Q: The target is the gamma-glutamylcyclotransferase AIG2-like domain-containing protein from Pseudoalteromonas.

Target sequence: MTVYFNLAYGSNMSSNRLLARLPKAKRIGVAMVEGYKLAYHKKGFDDSGKCDAYYTGDKNDILLGVLYQITAEEKAILDQIEGPRYSICNLTVKHESGEHFDAYCYVANTLDHSLLPYDWYLQHVIAGAKEAQLPEHYVTKICQQVTQVDPDSERSQREFLIHKK

Starting minibinder: GYINGVSFDEKQLEMMAKIVKVLRRQRARVRALKAADGGGELTKEYERILKAIEAILTILFKILDD

Co-folded model of the target and the binder:
Amino acid sequence: MTVYFNLAYGSNMSSNRLLARLPKAKRIGVAMVEGYKLAYHKKGFDDSGKCDAYYTGDKNDILLGVLYQITAEEKAILDQIEGPRYSICNLTVKHESGEHFDAYCYVANTLDHSLLPYDWYLQHVIAGAKEAQLPEHYVTKICQQVTQVDPDSERSQREFLIHKK
Amino acid sequence: GYINGVSFDEKQLEMMAKIVKVLRRQRARVRALKAADGGGELTKEYERILKAIEAILTILFKILDD
Repeated sequence: MTVYFNLAYGSNMSSNRLLARLPKAKRIGVAMVEGYKLAYHKKGFDDSGKCDAYYTGDKNDILLGVLYQITAEEKAILDQIEGPRYSICNLTVKHESGEHFDAYCYVANTLDHSLLPYDWYLQHVIAGAKEAQLPEHYVTKICQQVTQVDPDSERSQREFLIHKK
Repeated sequence: GYINGVSFDEKQLEMMAKIVKVLRRQRARVRALKAADGGGELTKEYERILKAIEAILTILFKILDD
């Protein structure tokens, strides 16, 4: 029985989004990796920036996320959901317990540094970061990301409603 | 790109993104026609067209969402 450990650092950090897509996924906890930082330059098909685990090589750069255990079947589905503009990056992450996991994450292979994320997309990342109780400084940095308005107001409204009670 | 066991390659996803742009333009046009009709004889027809466009866009956005 093969399982995979996915570091969800972007919009899939939110359990609402991830479990809707992968109902058997098991939350393992917060994890970190050095030498990466959260960026938003992956080129989305909708002309917006999407999350990327941007490699810097600087050990002072820290990427945080939520580690999920998923099945091989679930990973195959998630690979297709994430699509052809992400590649798999295998990496060792440090769990909040101190334990190291051999994990993977999705890293952009198609970049456009001129793009900004849509405001509703950033809300998915913020909601996930708050749910995971990531450090306040990390959440604040996410909140400071400059965004653009989605010209499709109906999609924008639907996406914002996912996070309302 | 994936929905219910169906996956799509990059060319197919690019085509779907173009279709989204076309449908968004047509949604705006049909909304303007409905507004100009002012609850007249064609309003139900415009509403039916808008409902169909929204259903298609919802599916396409799910396919394009990563």

All structures and binding outcomes here are computed predictions, not experimental measurements.

What effect does the binder mutation T58I have on predicted affinity?

A: Predicted affinity increases. In the binder's second helix, T58 only grazes target R158, whereas I58 packs against it. The larger, nonpolar side chain probably suits the hydrocarbon stretch of that arginine. Although binder D66 stops packing against target K50, this candidate becomes the parent sequence.

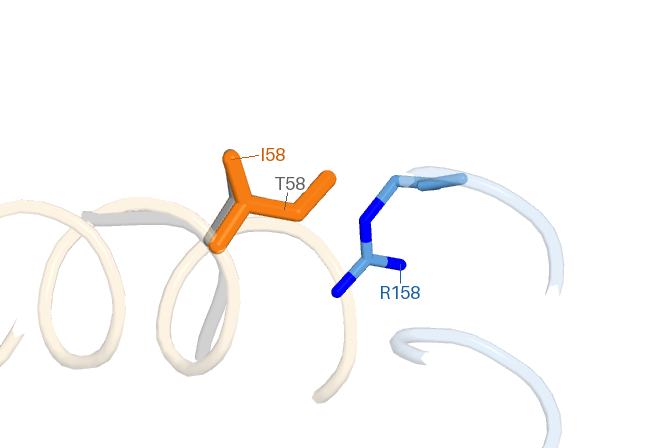
T58I beside target R158, with the old side chain gray, the new one orange and target residues blue. Only one of the repeated predictions is pictured each time, with dashes for its possible hydrogen bonds; the description keeps to bonds found in a majority of the models.

Q: Do E10S and L57I together favor or disfavor binding?

A: They strongly disfavor predicted binding. In the parent sequence, E10 of the first helix rests against target F45 and P84 and forms a salt bridge with R85, while L57 of the second helix just brushes target D152. The candidate has no reliable bound structure. A short, neutral serine would give up the salt bridge, but either mutation could be responsible.

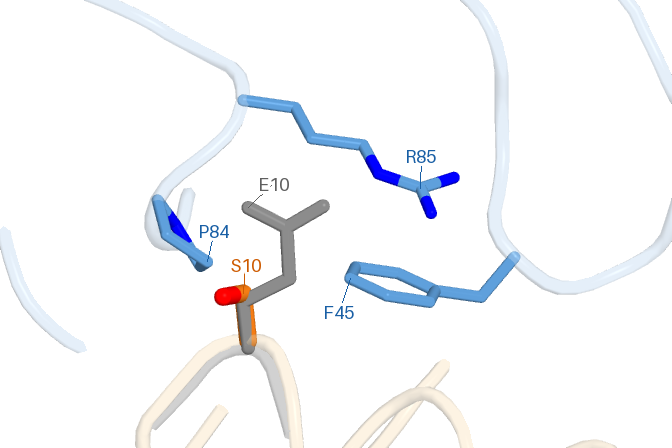
E10S overlaid on the parent's pose, with target F45, P84 and R85.

Q: Is a candidate with E10K, A17L and D65L predicted to improve on the parent sequence?

A: No, it is a large step backward in predicted binding, and it cannot be placed on the target with confidence. Lysine at binder position 10 would face the like charge of target R85. Leucine adds bulk where binder A17 meets target F45, and D65L removes the salt bridges from the binder's tail to target R17 and R21. Any of these could contribute.

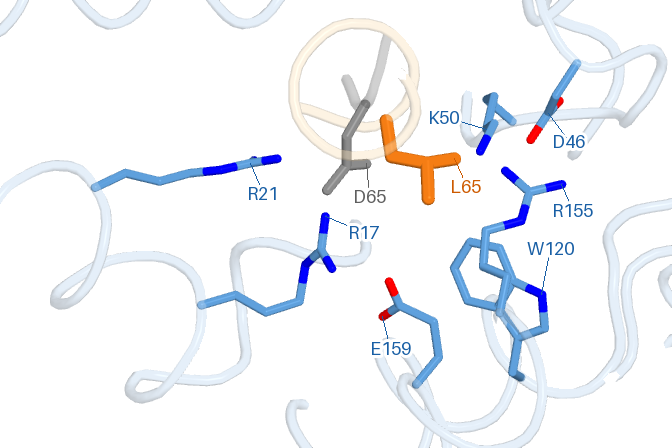
D65L overlaid on the parent's pose, with target R17, R21, D46, K50, W120, R155 and E159.

Q: How does A17T rank against the parent sequence?

A: Below it in predicted binding. A17, in the binder's first helix, packs against target F45, and threonine replaces that contact with a hydrogen bond to the F45 backbone. Binder R24 gains a hydrogen bond to the backbone of target P151, while binder D66 loses its packing with target Y86. The new bonds apparently fail to make up for the lost packing.

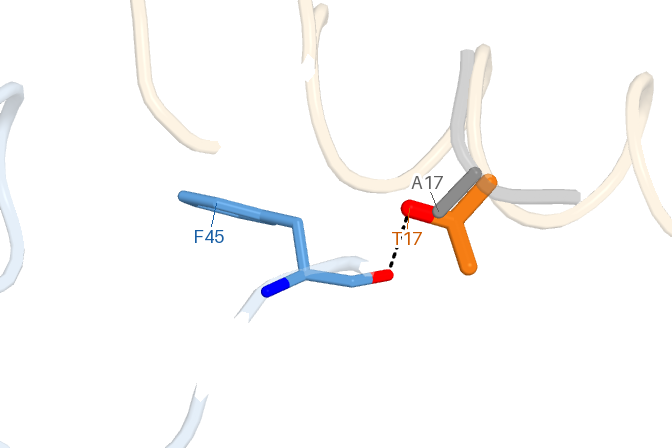
A17T beside target F45.

Q: Tell me if combining L13I, L64I and D65Q compromises binding.

A: Yes, predicted binding is severely compromised, and no dependable pose emerges. In the parent sequence, L13 and L64 reach target F45 from different helices, with L13 also touching target P84. Isoleucine is similarly hydrophobic but branches closer to the backbone, which may spoil that fit. Glutamine also removes the charge that pairs binder D65 with target R17 and R21, so the cause stays open.

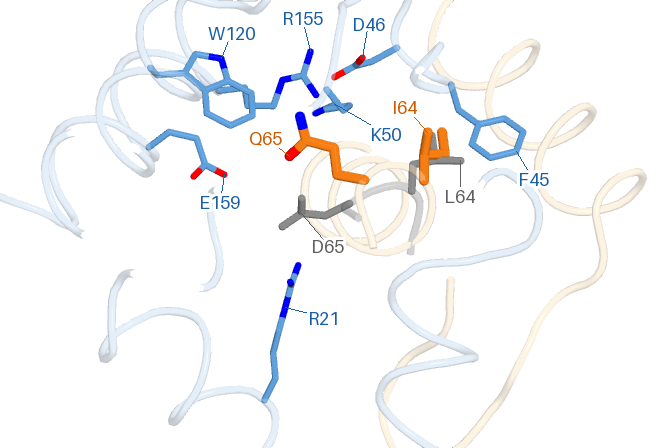
D65Q and L64I overlaid on the parent's pose, with target residues including R21, F45, K50 and E159.

Q: Assume L57F is introduced. Is binding predicted to drop?

A: Yes, it is predicted to drop sharply. Binder L57 makes only marginal contact with target D152, and the candidate yields no trustworthy complex, so the contacts do not explain a loss this large. The aromatic ring might crowd the interface or disturb how the binder's helices fit together.

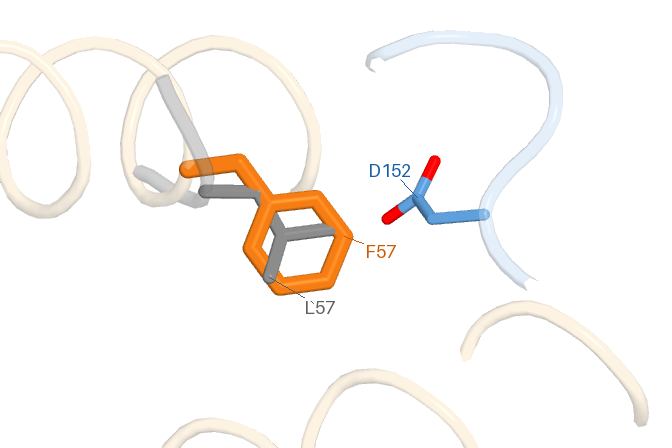
L57F overlaid on the parent's pose, beside target D152.

Q: Evaluate the effect of F61K with D66K on affinity.

A: Predicted affinity decreases greatly, leaving the binder's placement uncertain. In the parent sequence, F61 of the second helix lies against target D152 and R155. The terminal D66 forms a salt bridge with target K42 and packs against E82 and Y86. Lysines would bring positive charge near target R155 and K42, so repulsion is plausible, though neither mutation is tested alone.

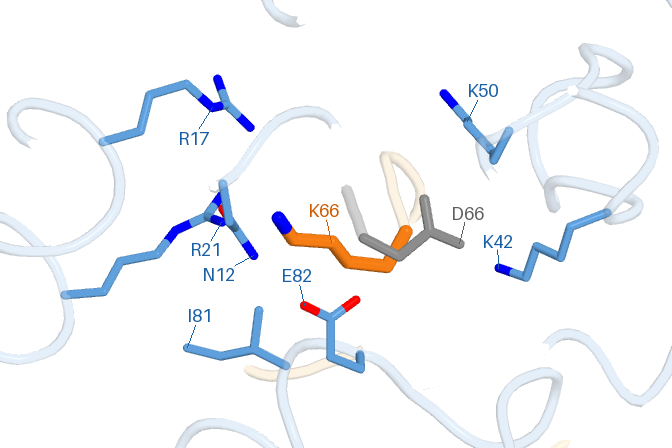
D66K with target N12, R17, R21, K42, K50, I81 and E82.

Q: Comment on whether D65S favors or disfavors binding.

A: It is predicted to do neither. Binder D65 forms salt bridges with target R17 and R21 but also sits near the like charge of E159. S65 instead makes a backbone hydrogen bond to target K50. Binder D66 leaves target K42 and E82 and takes over both arginines, which may offset the loss. Binder R24 also gains a bond to the target P151 backbone, and binder A17 loses contact with target F45. The mutation is not kept.

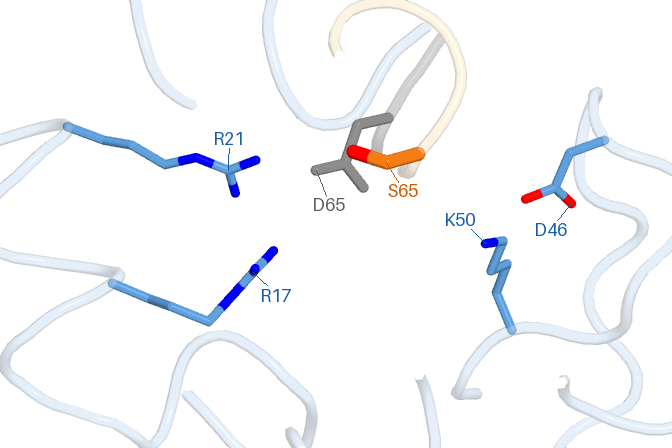
D65S with target R17, R21, D46 and K50.

Q: Is E54H predicted to be an improvement?

A: No, it is a predicted step backward. E54, in the binder's second helix, forms a salt bridge with target R158 and packs against E154 despite their like charges. Histidine makes only a hydrogen bond to R158, suggesting that the salt bridge is worth more than relief from the repulsion. Elsewhere, binder G1, A17 and D66 lose contacts with target Q80, F45 and E82, respectively.

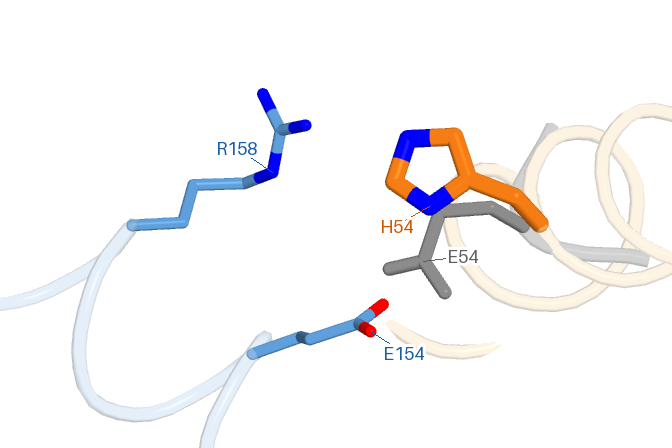
E54H with target E154 and R158.

Q: Where does a candidate with L13F, E14Q and E54P rank?

A: Far below the parent sequence in predicted binding, with no credible bound arrangement. L13F enlarges a side chain that fits against target F45 and P84. E14Q, also beside F45, removes a charge paired with target R85. E54P gives up the salt bridge to target R158 and puts proline in a helix, which it may distort. Their separate effects are unknown.

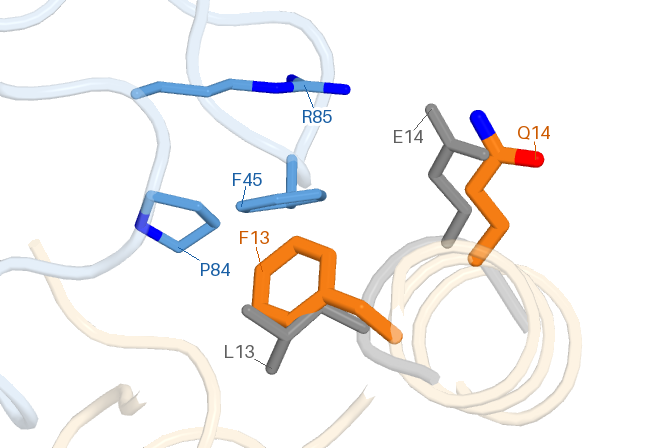
E14Q and L13F overlaid on the parent's pose, with target F45, P84 and R85.

Q: Do R24Q, F61H and D66N together compromise binding?

A: They don't; they are predicted to strengthen it. In the binder's first helix, R24 packs against target P151 and D152 and forms a salt bridge with the latter, whereas Q24 packs against D152 and hydrogen-bonds to it. Binder H61 keeps phenylalanine's packing with target R155 and makes hydrogen bonds to D152 and R155. Binder N66 trades the salt bridge with target K42 for hydrogen bonds, still touching E82 but no longer Y86. Binder E10 also gains packing with target R85.

Neutral polar groups may suit this surface of mixed charges, though no single mutation can take the credit. All three join T58I in the parent sequence.

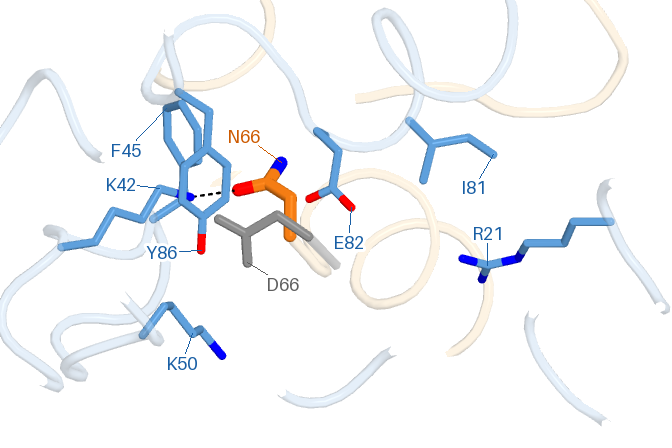
D66N with target R21, K42, F45, K50, I81, E82 and Y86.

Q: Suppose R31K and D65S are introduced. Is binding predicted to drop?

A: No, it is predicted to rise. K31, in the binder's first helix, preserves arginine's salt bridge with target E154. Binder S65 gives up aspartate's bridge to target R17 and only skims R21 and K50, while neighboring N66 gains packing with target I81 and a hydrogen bond to E82. Serine may let the tail settle better. However, D65S alone makes little difference in the earlier background, so the gain could depend on R31K or on the changed surroundings. Both mutations are carried forward.

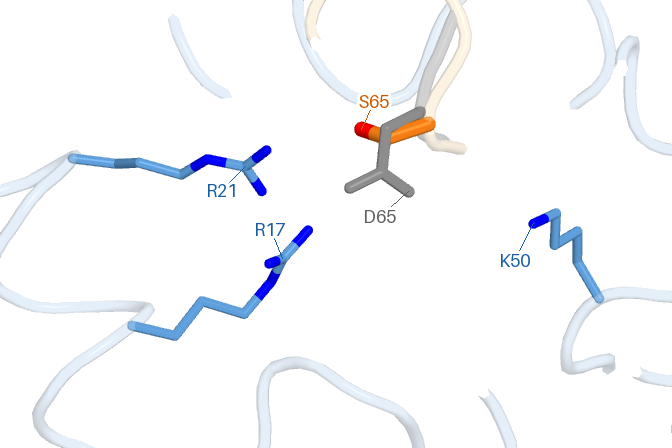
D65S with target R17, R21 and K50.

Q: What do Y2W and L13R do to affinity?

A: They have no discernible effect on predicted affinity. In the binder's opening loop, Y2 lies against target I77, Q80 and I81, and W2 retains the two isoleucines. Binder R13 preserves leucine's packing with target F45 and P84, presumably through its long hydrocarbon stem, and adds a hydrogen bond to the Q80 backbone. Binder S65 gains a backbone hydrogen bond to target K50. Gains and losses may cancel, and the parent sequence stays unchanged.

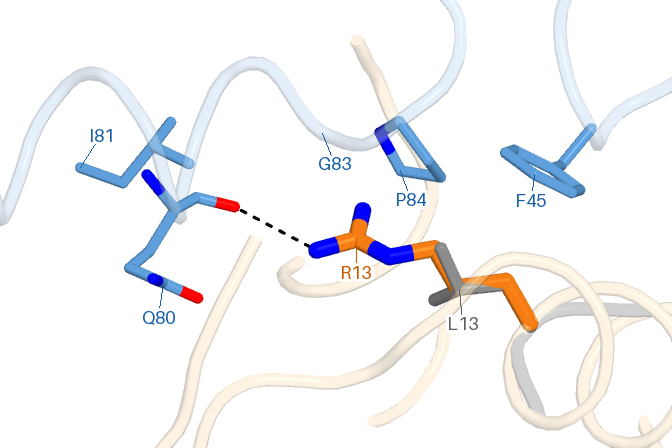
L13R with target F45, Q80, I81, G83 and P84.

Q: Does the combination of E10L, Q24Y and R27Y favor or disfavor binding?

A: It heavily disfavors predicted binding, and the complex is too uncertain to show new contacts. All three sit in the binder's first helix. E10L removes the salt bridge to target R85, Q24Y replaces a hydrogen-bond partner of target D152 with a bulky ring, and R27Y removes bridges to target D152 and E154. Poorer charge matching and crowding are both possible causes.

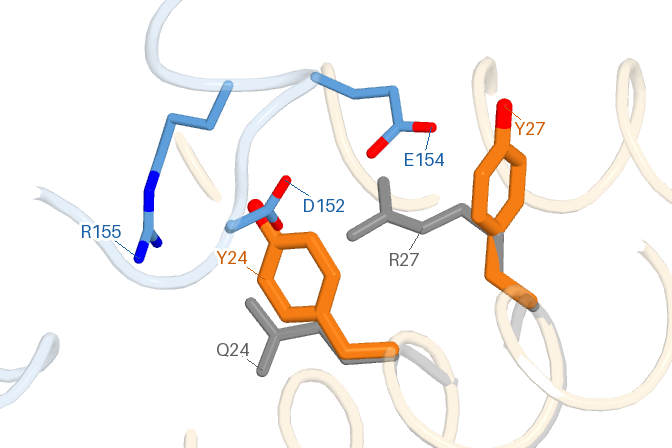
Q24Y and R27Y overlaid on the parent's pose, with target D152, E154 and R155.

Q: Are D9N, H61Q and N66D together expected to improve on the parent sequence?

A: No, predicted binding is roughly equal. Binder loop position 9 hardly reaches target P84 with either residue. Binder H61 now shows only packing with target R155, which Q61 keeps while hydrogen-bonding to target D152 and R158. Binder D66 retains the backbone bond to target K42 and packing with I81, and gains salt bridges with R17 and R21, but the hydrogen bond to E82 gives way to a close approach of like charges. These effects may balance, and none of the mutations is kept.

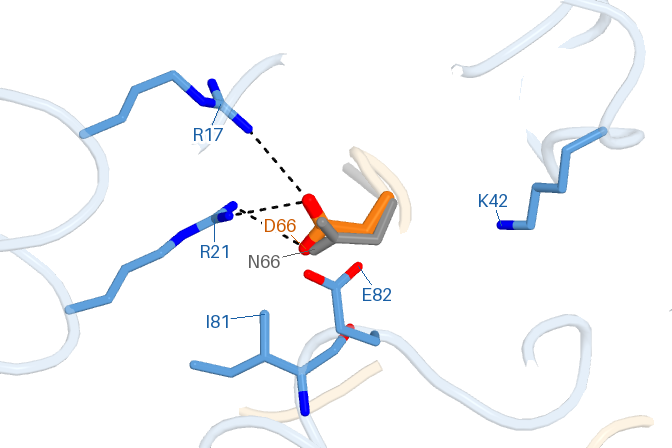
N66D with target R17, R21, K42, I81 and E82.

Q: How should E54L with L64F be ranked against the parent sequence?

A: Far below it in predicted binding, without a convincing pose. Binder E54 packs against target E154 and forms a salt bridge with R158 that leucine cannot make. Phenylalanine may also be too large where binder L64 meets target F45. The two effects cannot be separated here.

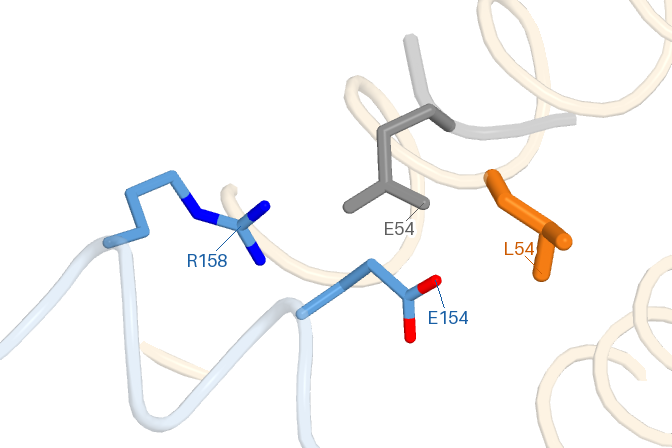
E54L overlaid on the parent's pose, with target E154 and R158.

Q: Which design is best overall?

A: The one carrying R24Q, R31K, T58I, F61H, D65S and D66N. It is predicted to bind far better than the starting minibinder, and its interface is modelled with confidence.

Final sequence: GYINGVSFDEKQLEMMAKIVKVLQRQRARVKALKAADGGGELTKEYERILKAIEAILIILHKILSN

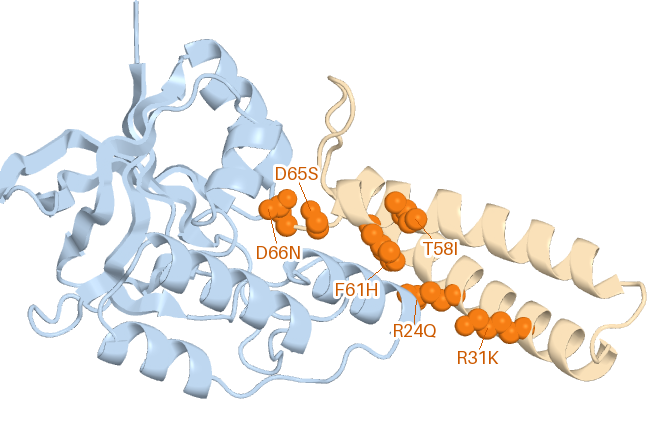
The whole final complex, with the target pale blue, the binder pale orange and side chains that differ from the start as orange spheres.

Q: What does this target want from a binder?

A: The predictions favor hydrophobic packing bordered by matched charges. Binder Y2 covers target I77 and I81, while binder G1 bonds to the backbone of target Q80 and I81. Binder L13, A17 and L64 surround target F45, with alanine preferred over threonine at 17 and arginine tolerated at 13 alongside Y2W.

The favored designs keep acidic binder residues at 10 and 14 for target R85, and at 54 for target R158. They keep basic residues at 21 for target D47, at 27 for target D152 and E154, and at 31 for E154. Isoleucine at binder position 58, against target R158, is the only gain traced to a single mutation. Neutral polar side chains at 24, 61, 65 and 66 are favored in combination, although the tail also accommodates aspartate.

The predictions argue directly against A17T, E54H and especially L57F. Less certainly, because the evidence comes from combined mutations, they argue against removing the acid at binder position 10, reshaping L64, placing tyrosines at 24 and 27, or placing lysines at 61 and 66.